# Nanobody substitutions against a Methylobacterium DUF4232 protein

The target, a DUF4232 domain-containing protein from Methylobacterium: MRRIRTSRPAAAFLAAGLIVTCATPTRADAALVLRETRLHTPPDSHEPQRAMVNLRNTGPDLATNVTVLCTFTGAGGAVLDTQQASVPEVVGLADVQAETIYYGWPRASGATCRLAEPH

The starting nanobody (VHH): QVQLQESGGGLVQAGDSLRLSCAASGRTSRIAAMGWFRQAPGKEREFVAGIIRSNGITHYADFVKGRFTISRDNVKNTVYLQMNSLKPEDTAVYYCAARYPGTVGGKPTGYNYWGQGTQVTVSS

Structure prediction before any mutation:
């Protein structure tokens, strides 16, 4: 399971005994899991191959600015291309699909994807 | 929305060199990759060489073995295939191809455009 750091809201107190928590609108980390990667090879040579990825946010917090990096490989494992997809938000406890497209040749025989680490 | 025109084919002897050109016209700024394929009589069309626009990385079929070089002139939107040390087994129709991004129902996809082909004949 990959971990993404979460910014916690700061608490502020008022004199009337009212407790107000202010959420910071910063980057949010979540327990994102890359559940499945599939290389789709269309039978029609007019369509490009795709790496299709399922993401799961296993935690309750919103994940933002998620980047998926996919490496397309040919016969013998040679790297053909690396492509990325941006997923702006993944709501807590939600599944999201992402995909990247390989536009080149020769046709890839495999694709591996990973979540990019936040910087 | 893209037209491709090959040129430079012909009849040569084994060991000779030949340079193929493929001029792209139309909406060329969005072409994502270009390449060369070939088809000999009774055989399937096979990949020869390709170049990816975004990173400039080139790829070659194993049978090329360093004899061919693909290059691109971004100003002219033209791709070249320099073929050296030609062999009779290189005899084929050579096709230029372009991979063009598109969308179908809001989903990104890609399309191939093909040239008409240029004959390369290598006599022994």
């Amino acid at each position: 399971m990959r971990r993404i750091r979460t910014s916690r809201p700061a608490a502020a107190f008022l004199a009337a005994g009212l407790i107000v928590t202010c959420a910071t609108p910063t980057r949010a980390d979540a327990a994102l899991v890359l559940r499945e990667t599939r290389l789709h090879t269309p039978p029609d040579s007019h369509e490009p191959q795709r790496a299709m990825v399922n993401l799961r946010n296993t935690g309750p917090d919103l994940a933002t600015n998620v980047t998926v990096l996919c490496t397309f490989t040919g016969a013998g494992g040679a790297v053909l291309d690396t492509q990325q997809a941006s997923v702006p938000e993944v709501v807590g406890l939600a599944d999201v699909q992402a995909e990247t497209i390989y536009y080149g040749w020769p046709r890839a025989s495999g694709a591996t994807c990973r979540l990019a680490e936040p910087h | 929305q893209v037209q491709l025109q090959e040129s430079g084919g012909g009849l040569v002897q084994a060991g000779d060199s030949l340079r193929l050109s493929c001029a792209a016209s139309g909406r060329t700024s969005r072409i994502a990759a270009m390449g060369w394929f070939r088809q000999a009589p009774g055989k399937e069309r096979e990949f020869v060489a390709g170049i990816i626009r975004s990173n400039g990385i080139t790829h070659y079929a194993d049978f090329v073995k360093g004899r061919f070089t693909i290059s691109r002139d971004n100003v002219k939107n033209t791709v070249y295939l320099q073929m050296n040390s030609l062999k009779p087994e290189d005899t084929a129709v050579y096709y230029c191809a372009a991979r063009y991004p598109g969308t179908v129902g809001g989903k990104p996809t890609g399309y191939n455009y093909w040239g008409q082909g240029t004959q390369v004949t290598v006599s022994s």

The site on the target comprises strand residues Arg50, Val79 to Asp81, Ile101 and Tyr102, with loops spanning Ser45 to Pro48 and Tyr103 to Pro106. At the start, the binder's Ala33, Phe37, Phe47, Ala97 and Arg99 surround the target's Trp105. The binder's Ala32, Arg99 and Pro101 lie against the target's Tyr103, while CDR2 reaches the target's Leu80 and Asp81.

Every structure and binding outcome here is computed, not measured. Residues are numbered sequentially along each chain, without an antibody numbering scheme. All substitutions are in the binder, and each variant is made from the running best, initially the starting design.

## Gly35Leu/Tyr111Arg

How would you characterise the impact of Gly35Leu/Tyr111Arg on the bound state?

Result: The bound state is predicted to be greatly destabilised. Gly35 in CDR1 grazes the target's Trp105, and Tyr111 in CDR3 has no consistent partner. The variant yields no reliable pose, so its contacts cannot be read. Leucine may crowd the tryptophan, but the arginine could also be responsible.

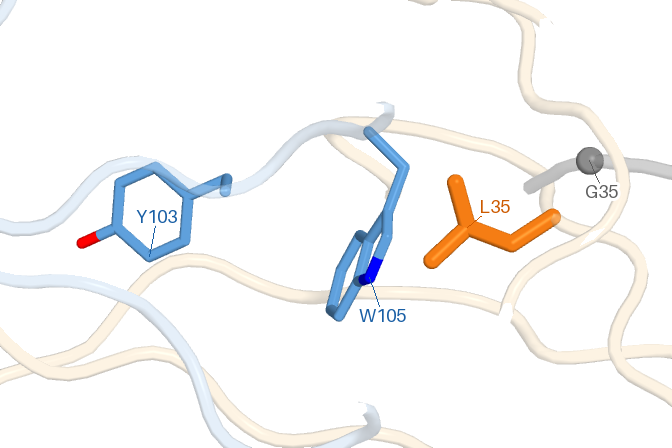
Gly35Leu near the target's Tyr103 and Trp105, with the old side chain gray, the new one orange and target residues blue. Throughout, dashed lines are the polar contacts of just the one model drawn; the discussion ignores those that don't recur across predictions.

## Gly110Pro/Tyr111Pro

In what direction, if any, would Gly110Pro/Tyr111Pro move binding to the target?

Result: Sharply downward, by prediction. Gly110 in CDR3 lightly touches the target's His46, Pro48 and Tyr103, and with both prolines present the complex cannot be modelled with confidence. Consecutive prolines severely restrict a backbone and may deny the loop the shape it needs.

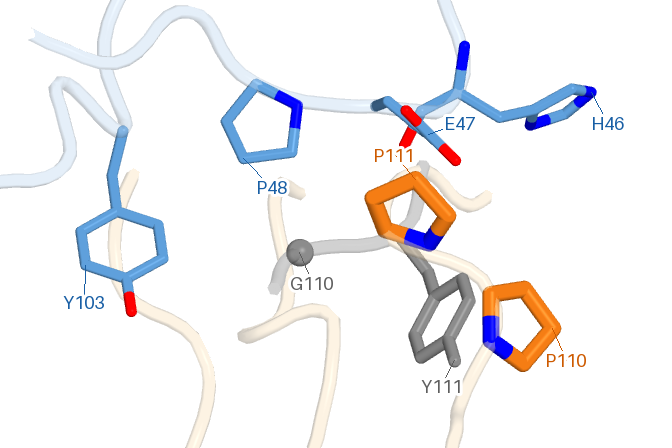
Gly110Pro/Tyr111Pro, laid onto the earlier pose, with the target's His46, Glu47, Pro48 and Tyr103.

## Ile57Val/Pro101Thr

Following Ile57Val/Pro101Thr, how does the binder compare with the running best in its binding to the target?

Result: It is predicted to bind better and becomes the running best. In CDR2, Val57 brushes the target's Leu80, where isoleucine had no regular contact. In CDR3, Thr101 rests against the target's Tyr103 as proline did, and the binder's Trp114 now meets the target's His46. Removing the proline may let CDR3 settle more comfortably, though neither substitution can be credited alone.

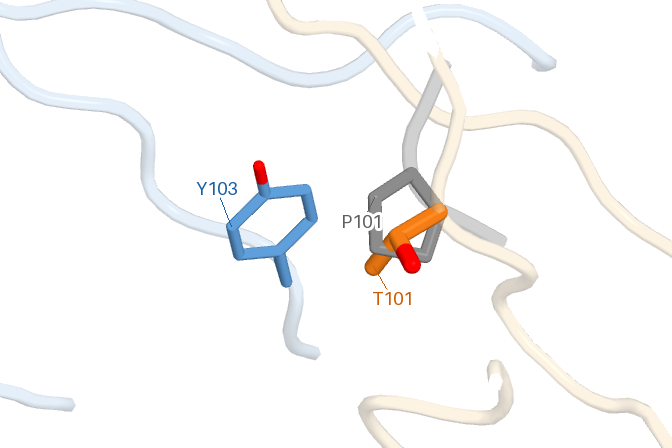
Pro101Thr beside the target's Tyr103.

## Thr109Pro

Is Thr109Pro something I'd regret ordering, binding-wise?

Result: No, predicted binding improves, and the substitution is carried forward. Thr109 in CDR3 only skims the target's Pro48, Arg50, Ile101 and Tyr103, whereas proline packs against that Ile101. The binder's Arg99 gains a hydrogen bond to the target's Gly104 backbone, while the binder's Pro108 loses its backbone bond to the target's Arg50. The proline ring offers a nonpolar surface and may also hold the loop in a useful shape.

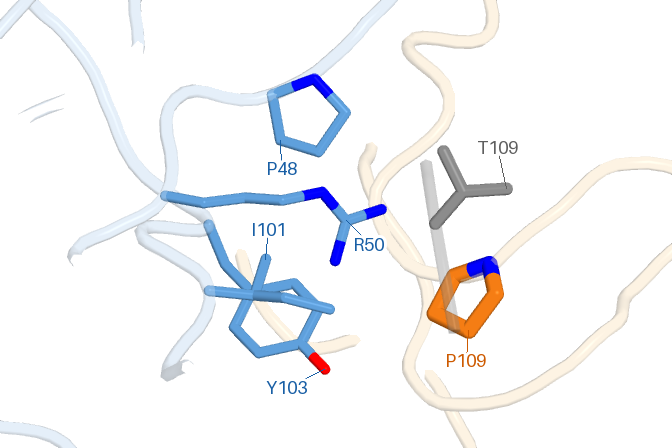
Thr109Pro with the target's Pro48, Arg50, Ile101 and Tyr103.

## Ala33Leu/Ser54Thr

How does the Ala33Leu/Ser54Thr variant compare with the running best in its affinity for the target?

Result: Its predicted affinity falls far short. Ala33 in CDR1 touches the target's Trp105, and leucine extends that contact to Tyr103 and Gly104. The binder's Thr101 also gains a backbone hydrogen bond to the target's Tyr103. In CDR2, however, Thr54 loses serine's faint contact with the target's Asp81, and Ile52 comes away from the target's Asp81 and Gly104. The larger leucine may be wedging CDR2 off the surface.

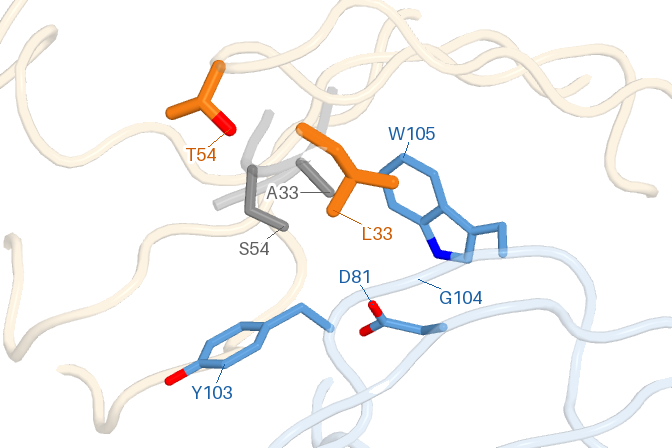
Ala33Leu/Ser54Thr with the target's Asp81, Tyr103, Gly104 and Trp105.

## Gly35Gln/Ser54Thr

Give me a call on Gly35Gln/Ser54Thr: keep, cut, or indifferent?

Result: Cut; computed binding worsens. Thr54 grazes the target's Asp81 just as serine does. Gln35 presses on the target's Trp105, but the binder's Ala33 and Ala97 lose hold of that ring, and new hydrogen bonds to the target's Ser45 and His46 do not compensate. Glycine probably leaves room that the tryptophan needs, although a cost from Thr54 cannot be excluded.

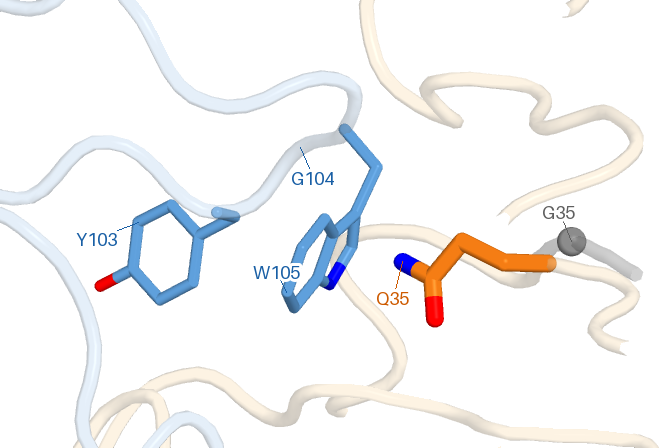
Gly35Gln with the target's Tyr103, Gly104 and Trp105.

## Asn55Ser/Asn112Ala

What impact does Asn55Ser/Asn112Ala have on the bound state?

Result: The modelled bound state is stabilised, making this the running best. In CDR2, Asn55 by now barely reaches the target's Asp81, and serine makes no lasting contact. In CDR3, Ala112 preserves asparagine's backbone-to-backbone hydrogen bond with the target's His46 and its packing against His46 and Trp105, so the amide appears dispensable.

Elsewhere, the binder's His59 gains a hydrogen bond to the target's Val79 backbone. The binder's Arg99 trades its bond to the target's Gly104 for one to Ser45, and the binder's Ala33 shifts from the target's Trp105 to Tyr103. These rearrangements do not reveal which substitution helps.

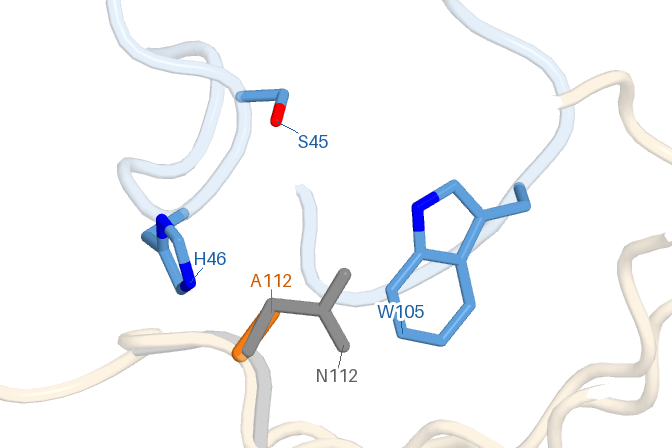
Asn112Ala with the target's Ser45, His46 and Trp105.

## Arg99Ile

Which way, if at all, would Arg99Ile move binding?

Result: Downward, in the prediction. Arg99 in CDR3 hydrogen-bonds to the backbone of the target's Ser45, His46 and Tyr103, and lies against Pro48, Tyr103 and Trp105. Isoleucine still packs along the target's Tyr103 to Trp105, but its side chain forms no hydrogen bonds and misses Pro48. Arginine's length and polar tip seem to tie the two target loops to the binder in a way that hydrophobic packing alone cannot.

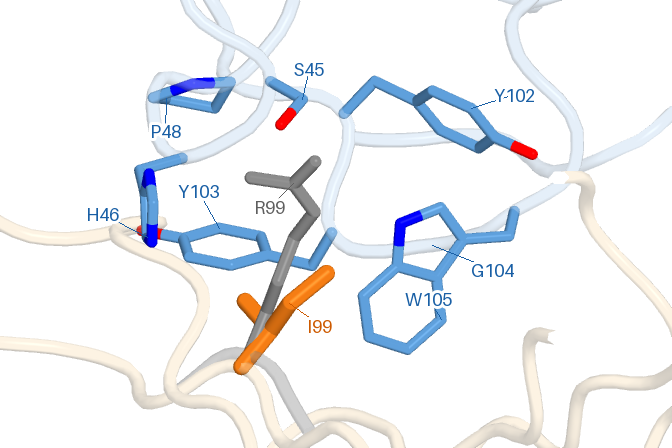
Arg99Ile with the target's Ser45, His46, Pro48 and Tyr102 to Trp105.

## Gly35Leu/Tyr111Arg in the current design

With Gly35Leu/Tyr111Arg applied to this later design, how does binding compare with the running best?

Result: It is predicted to be much worse. Leu35 contacts the target's Trp105, while the binder's Ala97 loses that contact, as it does with Gln35. Tyr111 now leans on the target's His46, and arginine exchanges this for a salt bridge with the target's Glu47. The binder's Arg99 loses its bond to the target's His46 and sits close to the binder's like-charged Arg107. The salt bridge apparently cannot offset the disturbance around the tryptophan and within CDR3.

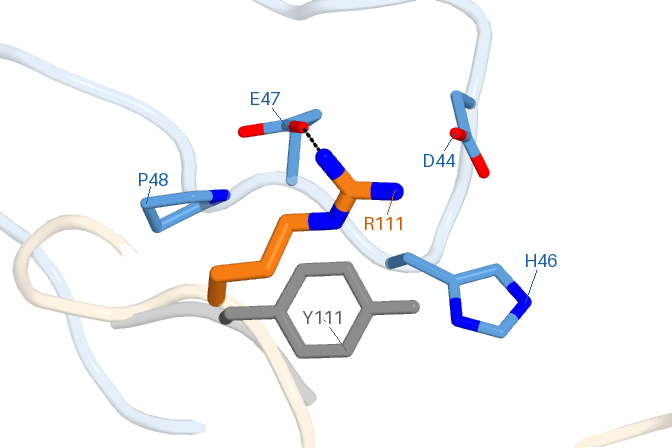
Tyr111Arg with the target's Asp44, His46, Glu47 and Pro48.

## His59Thr

Would I regret ordering His59Thr, as far as binding goes?

Result: Not really; predicted binding is about the same, and the running best keeps histidine. His59 in CDR2 hydrogen-bonds to the target's Val79 backbone and packs against Leu80 and Pro106. Threonine retains only the Pro106 contact, which suggests that the others contribute little.

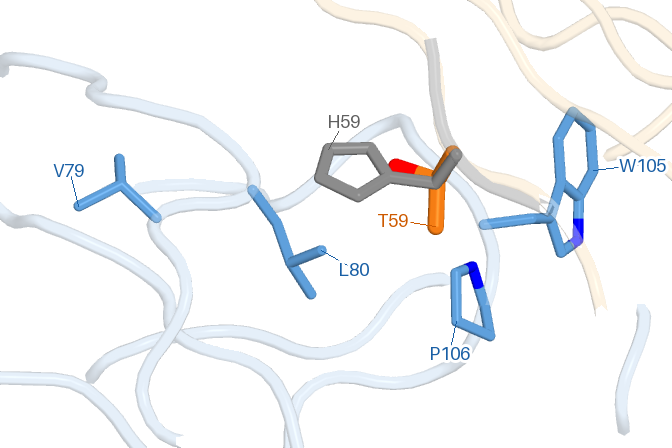
His59Thr with the target's Val79, Leu80, Trp105 and Pro106.

## Met34Ser

Where does the Met34Ser variant stand against the running best in affinity?

Result: It matches it closely in the model and is not carried forward. Methionine and serine alike make only glancing contact with the target's Trp105. This CDR1 side chain usually points into a nanobody's core, which could explain its small effect on the interface, though folding is a separate concern.

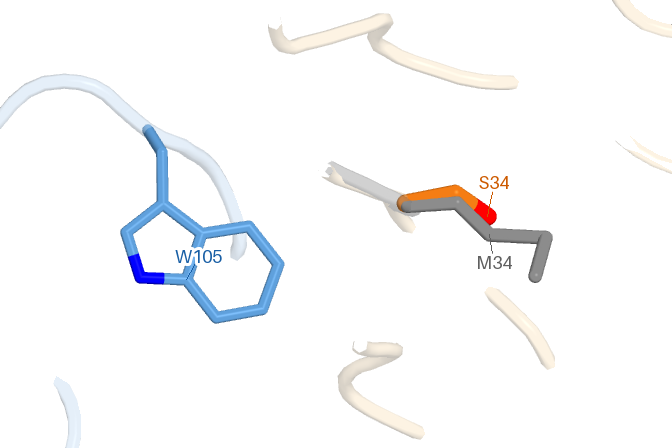
Met34Ser near the target's Trp105.

## His59Glu/Pro109Gln

What is the call on His59Glu/Pro109Gln: keep, cut, or indifferent?

Result: Cut; predicted binding drops steeply. No dependable pose emerges. Glutamate would bring a negative charge beside the target's nonpolar Leu80 and Pro106. Glutamine removes the CDR3 proline, which now only skims the target's Ile101 and its neighbours but may still shape the loop. Either substitution could account for the drop.

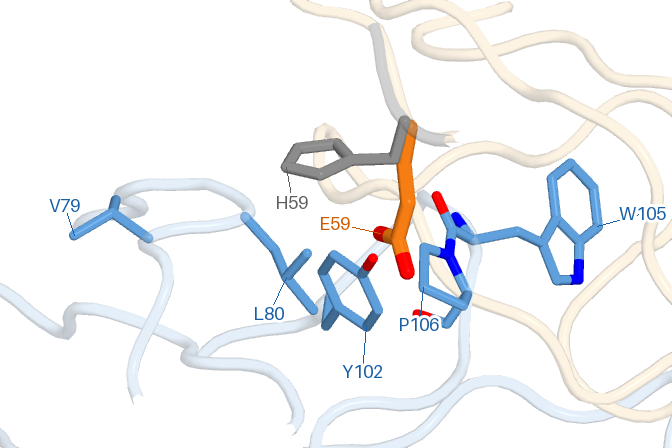
His59Glu, laid onto the earlier pose, with the target's Val79, Leu80, Tyr102, Trp105 and Pro106.

## Gly110Phe

How would you describe the effect of Gly110Phe on the bound state?

Result: The computed bound state is strongly destabilised. Gly110 sits just within reach of the target's His46, Pro48, Ile101 and Tyr103. Phenylalanine packs against Pro48 and Tyr103, yet the added contact brings no benefit. The loop may need glycine's small size or its unusual backbone freedom here.

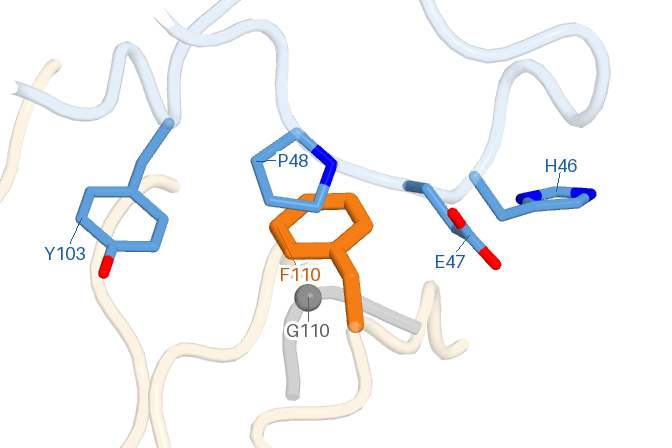
Gly110Phe with the target's His46, Glu47, Pro48 and Tyr103, the old binder laid onto the new pose.

## His59Ile

In what direction, if any, does His59Ile shift binding?

Result: Predicted binding stays roughly put, as does the running best. Isoleucine keeps histidine's packing against the target's Leu80 and Pro106 but gives up the hydrogen bond to Val79. The binder's Ile52 picks up contacts with the target's Leu80, Tyr102 and Gly104, without a net gain. As with threonine, the hydrogen bond looks optional.

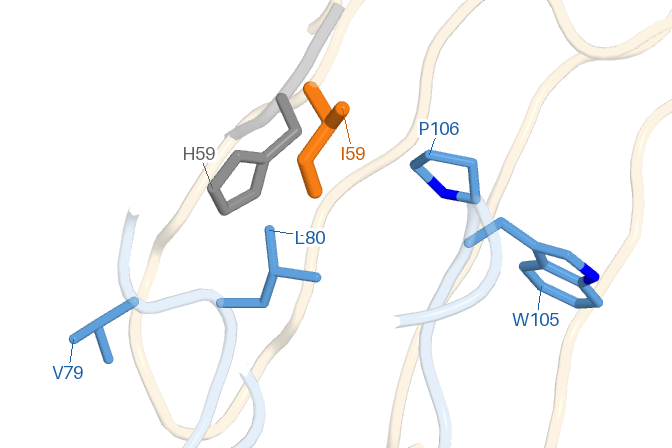
His59Ile with the target's Val79, Leu80, Trp105 and Pro106.

## Tyr100Asp/Thr101Pro

After Tyr100Asp/Thr101Pro, how does the binder measure up to the running best?

Result: It is expected to bind far worse. In CDR3, Asp100 grazes the target's Tyr103 as tyrosine does, and Pro101 packs against that ring as threonine does. The contacts therefore do not explain the loss. Restoring the proline undoes part of an earlier favourable pair, but replacing an aromatic ring with a charge could also unsettle the loop.

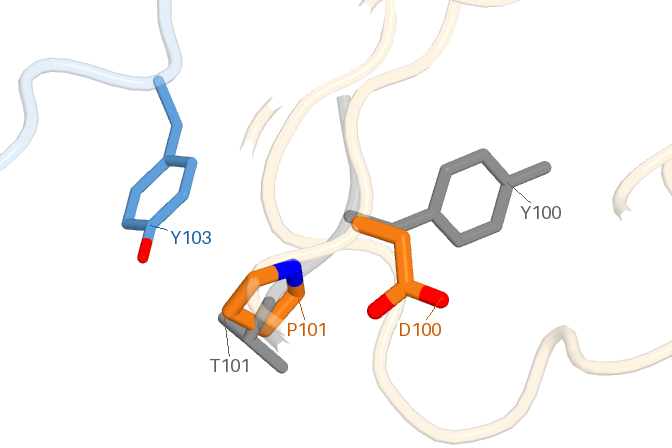
Tyr100Asp/Thr101Pro beside the target's Tyr103.

## Arg99Pro/Pro109Arg

Is Arg99Pro/Pro109Arg an order I'd come to regret?

Result: Probably; predicted binding gets much worse. The variant has no trustworthy pose. Pro99 cannot supply arginine's hydrogen bonds to the target's Ser45, His46 and Tyr103, and Arg109 replaces a rigid ring with a long, charged chain. Losing Arg99 is already unfavourable with isoleucine, but here each substitution's share is unknown.

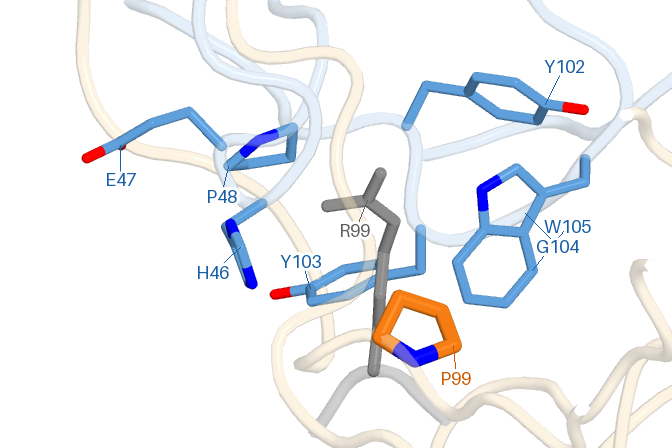
Arg99Pro, laid onto the earlier pose, with the target's His46 to Pro48 and Tyr102 to Trp105.

## Ala32Thr/Ala112Ser

How does the affinity of the Ala32Thr/Ala112Ser variant compare with that of the running best?

Result: It falls short in the prediction. Thr32 in CDR1 keeps alanine's contact with the target's Tyr103. Ser112 retains the backbone pairing with the target's His46 and adds a side-chain hydrogen bond to that backbone, but no longer packs against Trp105. The binder's Arg99 also switches from the target's Ser45 to Gly104. Contact with the tryptophan may be worth more than the added bond, though Thr32 could contribute.

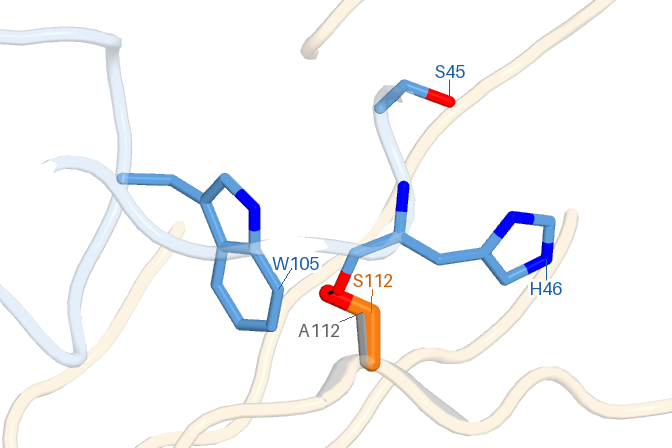
Ala112Ser with the target's Ser45, His46 and Trp105.

## Gly110Met

Keep, cut, or indifferent on Gly110Met?

Result: Cut; modelled binding worsens greatly. Methionine exchanges glycine's scattered light contacts for packing against the target's Pro48, and the binder's Ala112 stops packing against the target's His46. A flexible side chain thus fares poorly just as the aromatic one does, which strengthens the inference that the loop needs glycine.

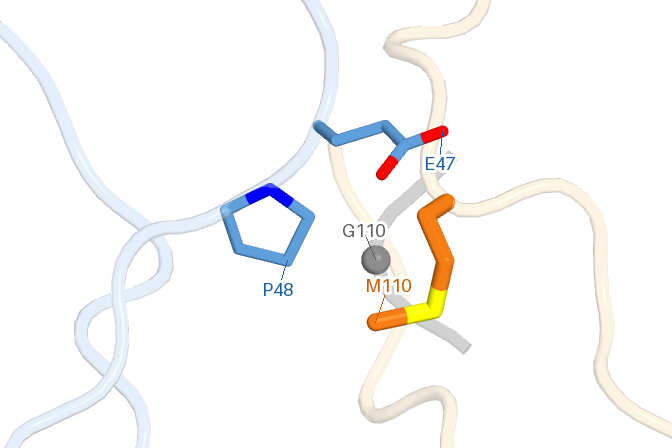
Gly110Met with the target's Glu47 and Pro48, the old binder laid onto the new pose.

## The overall best design

The best design carries Asn55Ser/Ile57Val/Pro101Thr/Thr109Pro/Asn112Ala. It is predicted to bind far better than the starting nanobody, and its interface is modelled with confidence.

Its sequence: QVQLQESGGGLVQAGDSLRLSCAASGRTSRIAAMGWFRQAPGKEREFVAGIIRSSGVTHYADFVKGRFTISRDNVKNTVYLQMNSLKPEDTAVYYCAARYTGTVGGKPPGYAYWGQGTQVTVSS

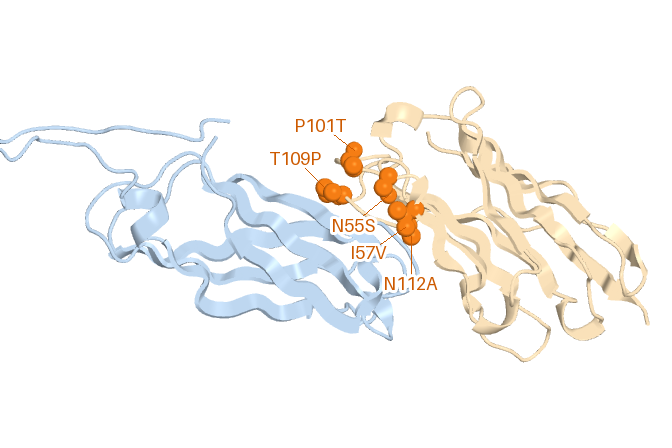
The whole final complex, with the target pale blue, the binder pale orange and side chains that differ from the start as orange spheres.

## What this target wants from a binder

The predictions favour a roomy, largely nonpolar pocket for the target's Trp105, lined by the binder's Phe37, Phe47, Ala97, Arg99 and Ala112, with glycine left at binder position 35. The target's Tyr103 is met by the binder's small Ala32, Ala33 and Thr101. Variants that enlarge binder positions 32, 33 or 35 all fare worse, although each carries a second substitution.

In CDR3, the predictions favour Arg99 to bridge the target's two loops through backbone hydrogen bonds, Pro109 over threonine, and Gly110 with no added bulk. The binder's Tyr111 and Ala112 lie against the target's His46, with Ala112 pairing backbone to backbone. In CDR2, Ile52 covers the target's Asp81, and position 59 accepts histidine, threonine or isoleucine against the target's Pro106.

The main things to avoid, on these predictions, are crowding the tryptophan pocket, replacing Gly110 and losing Arg99. New charges at binder positions 59, 100, 109 and 111 also warrant caution, though they appear only in paired variants. An extra contact or salt bridge is no assurance of better predicted binding when the surrounding fit is disturbed.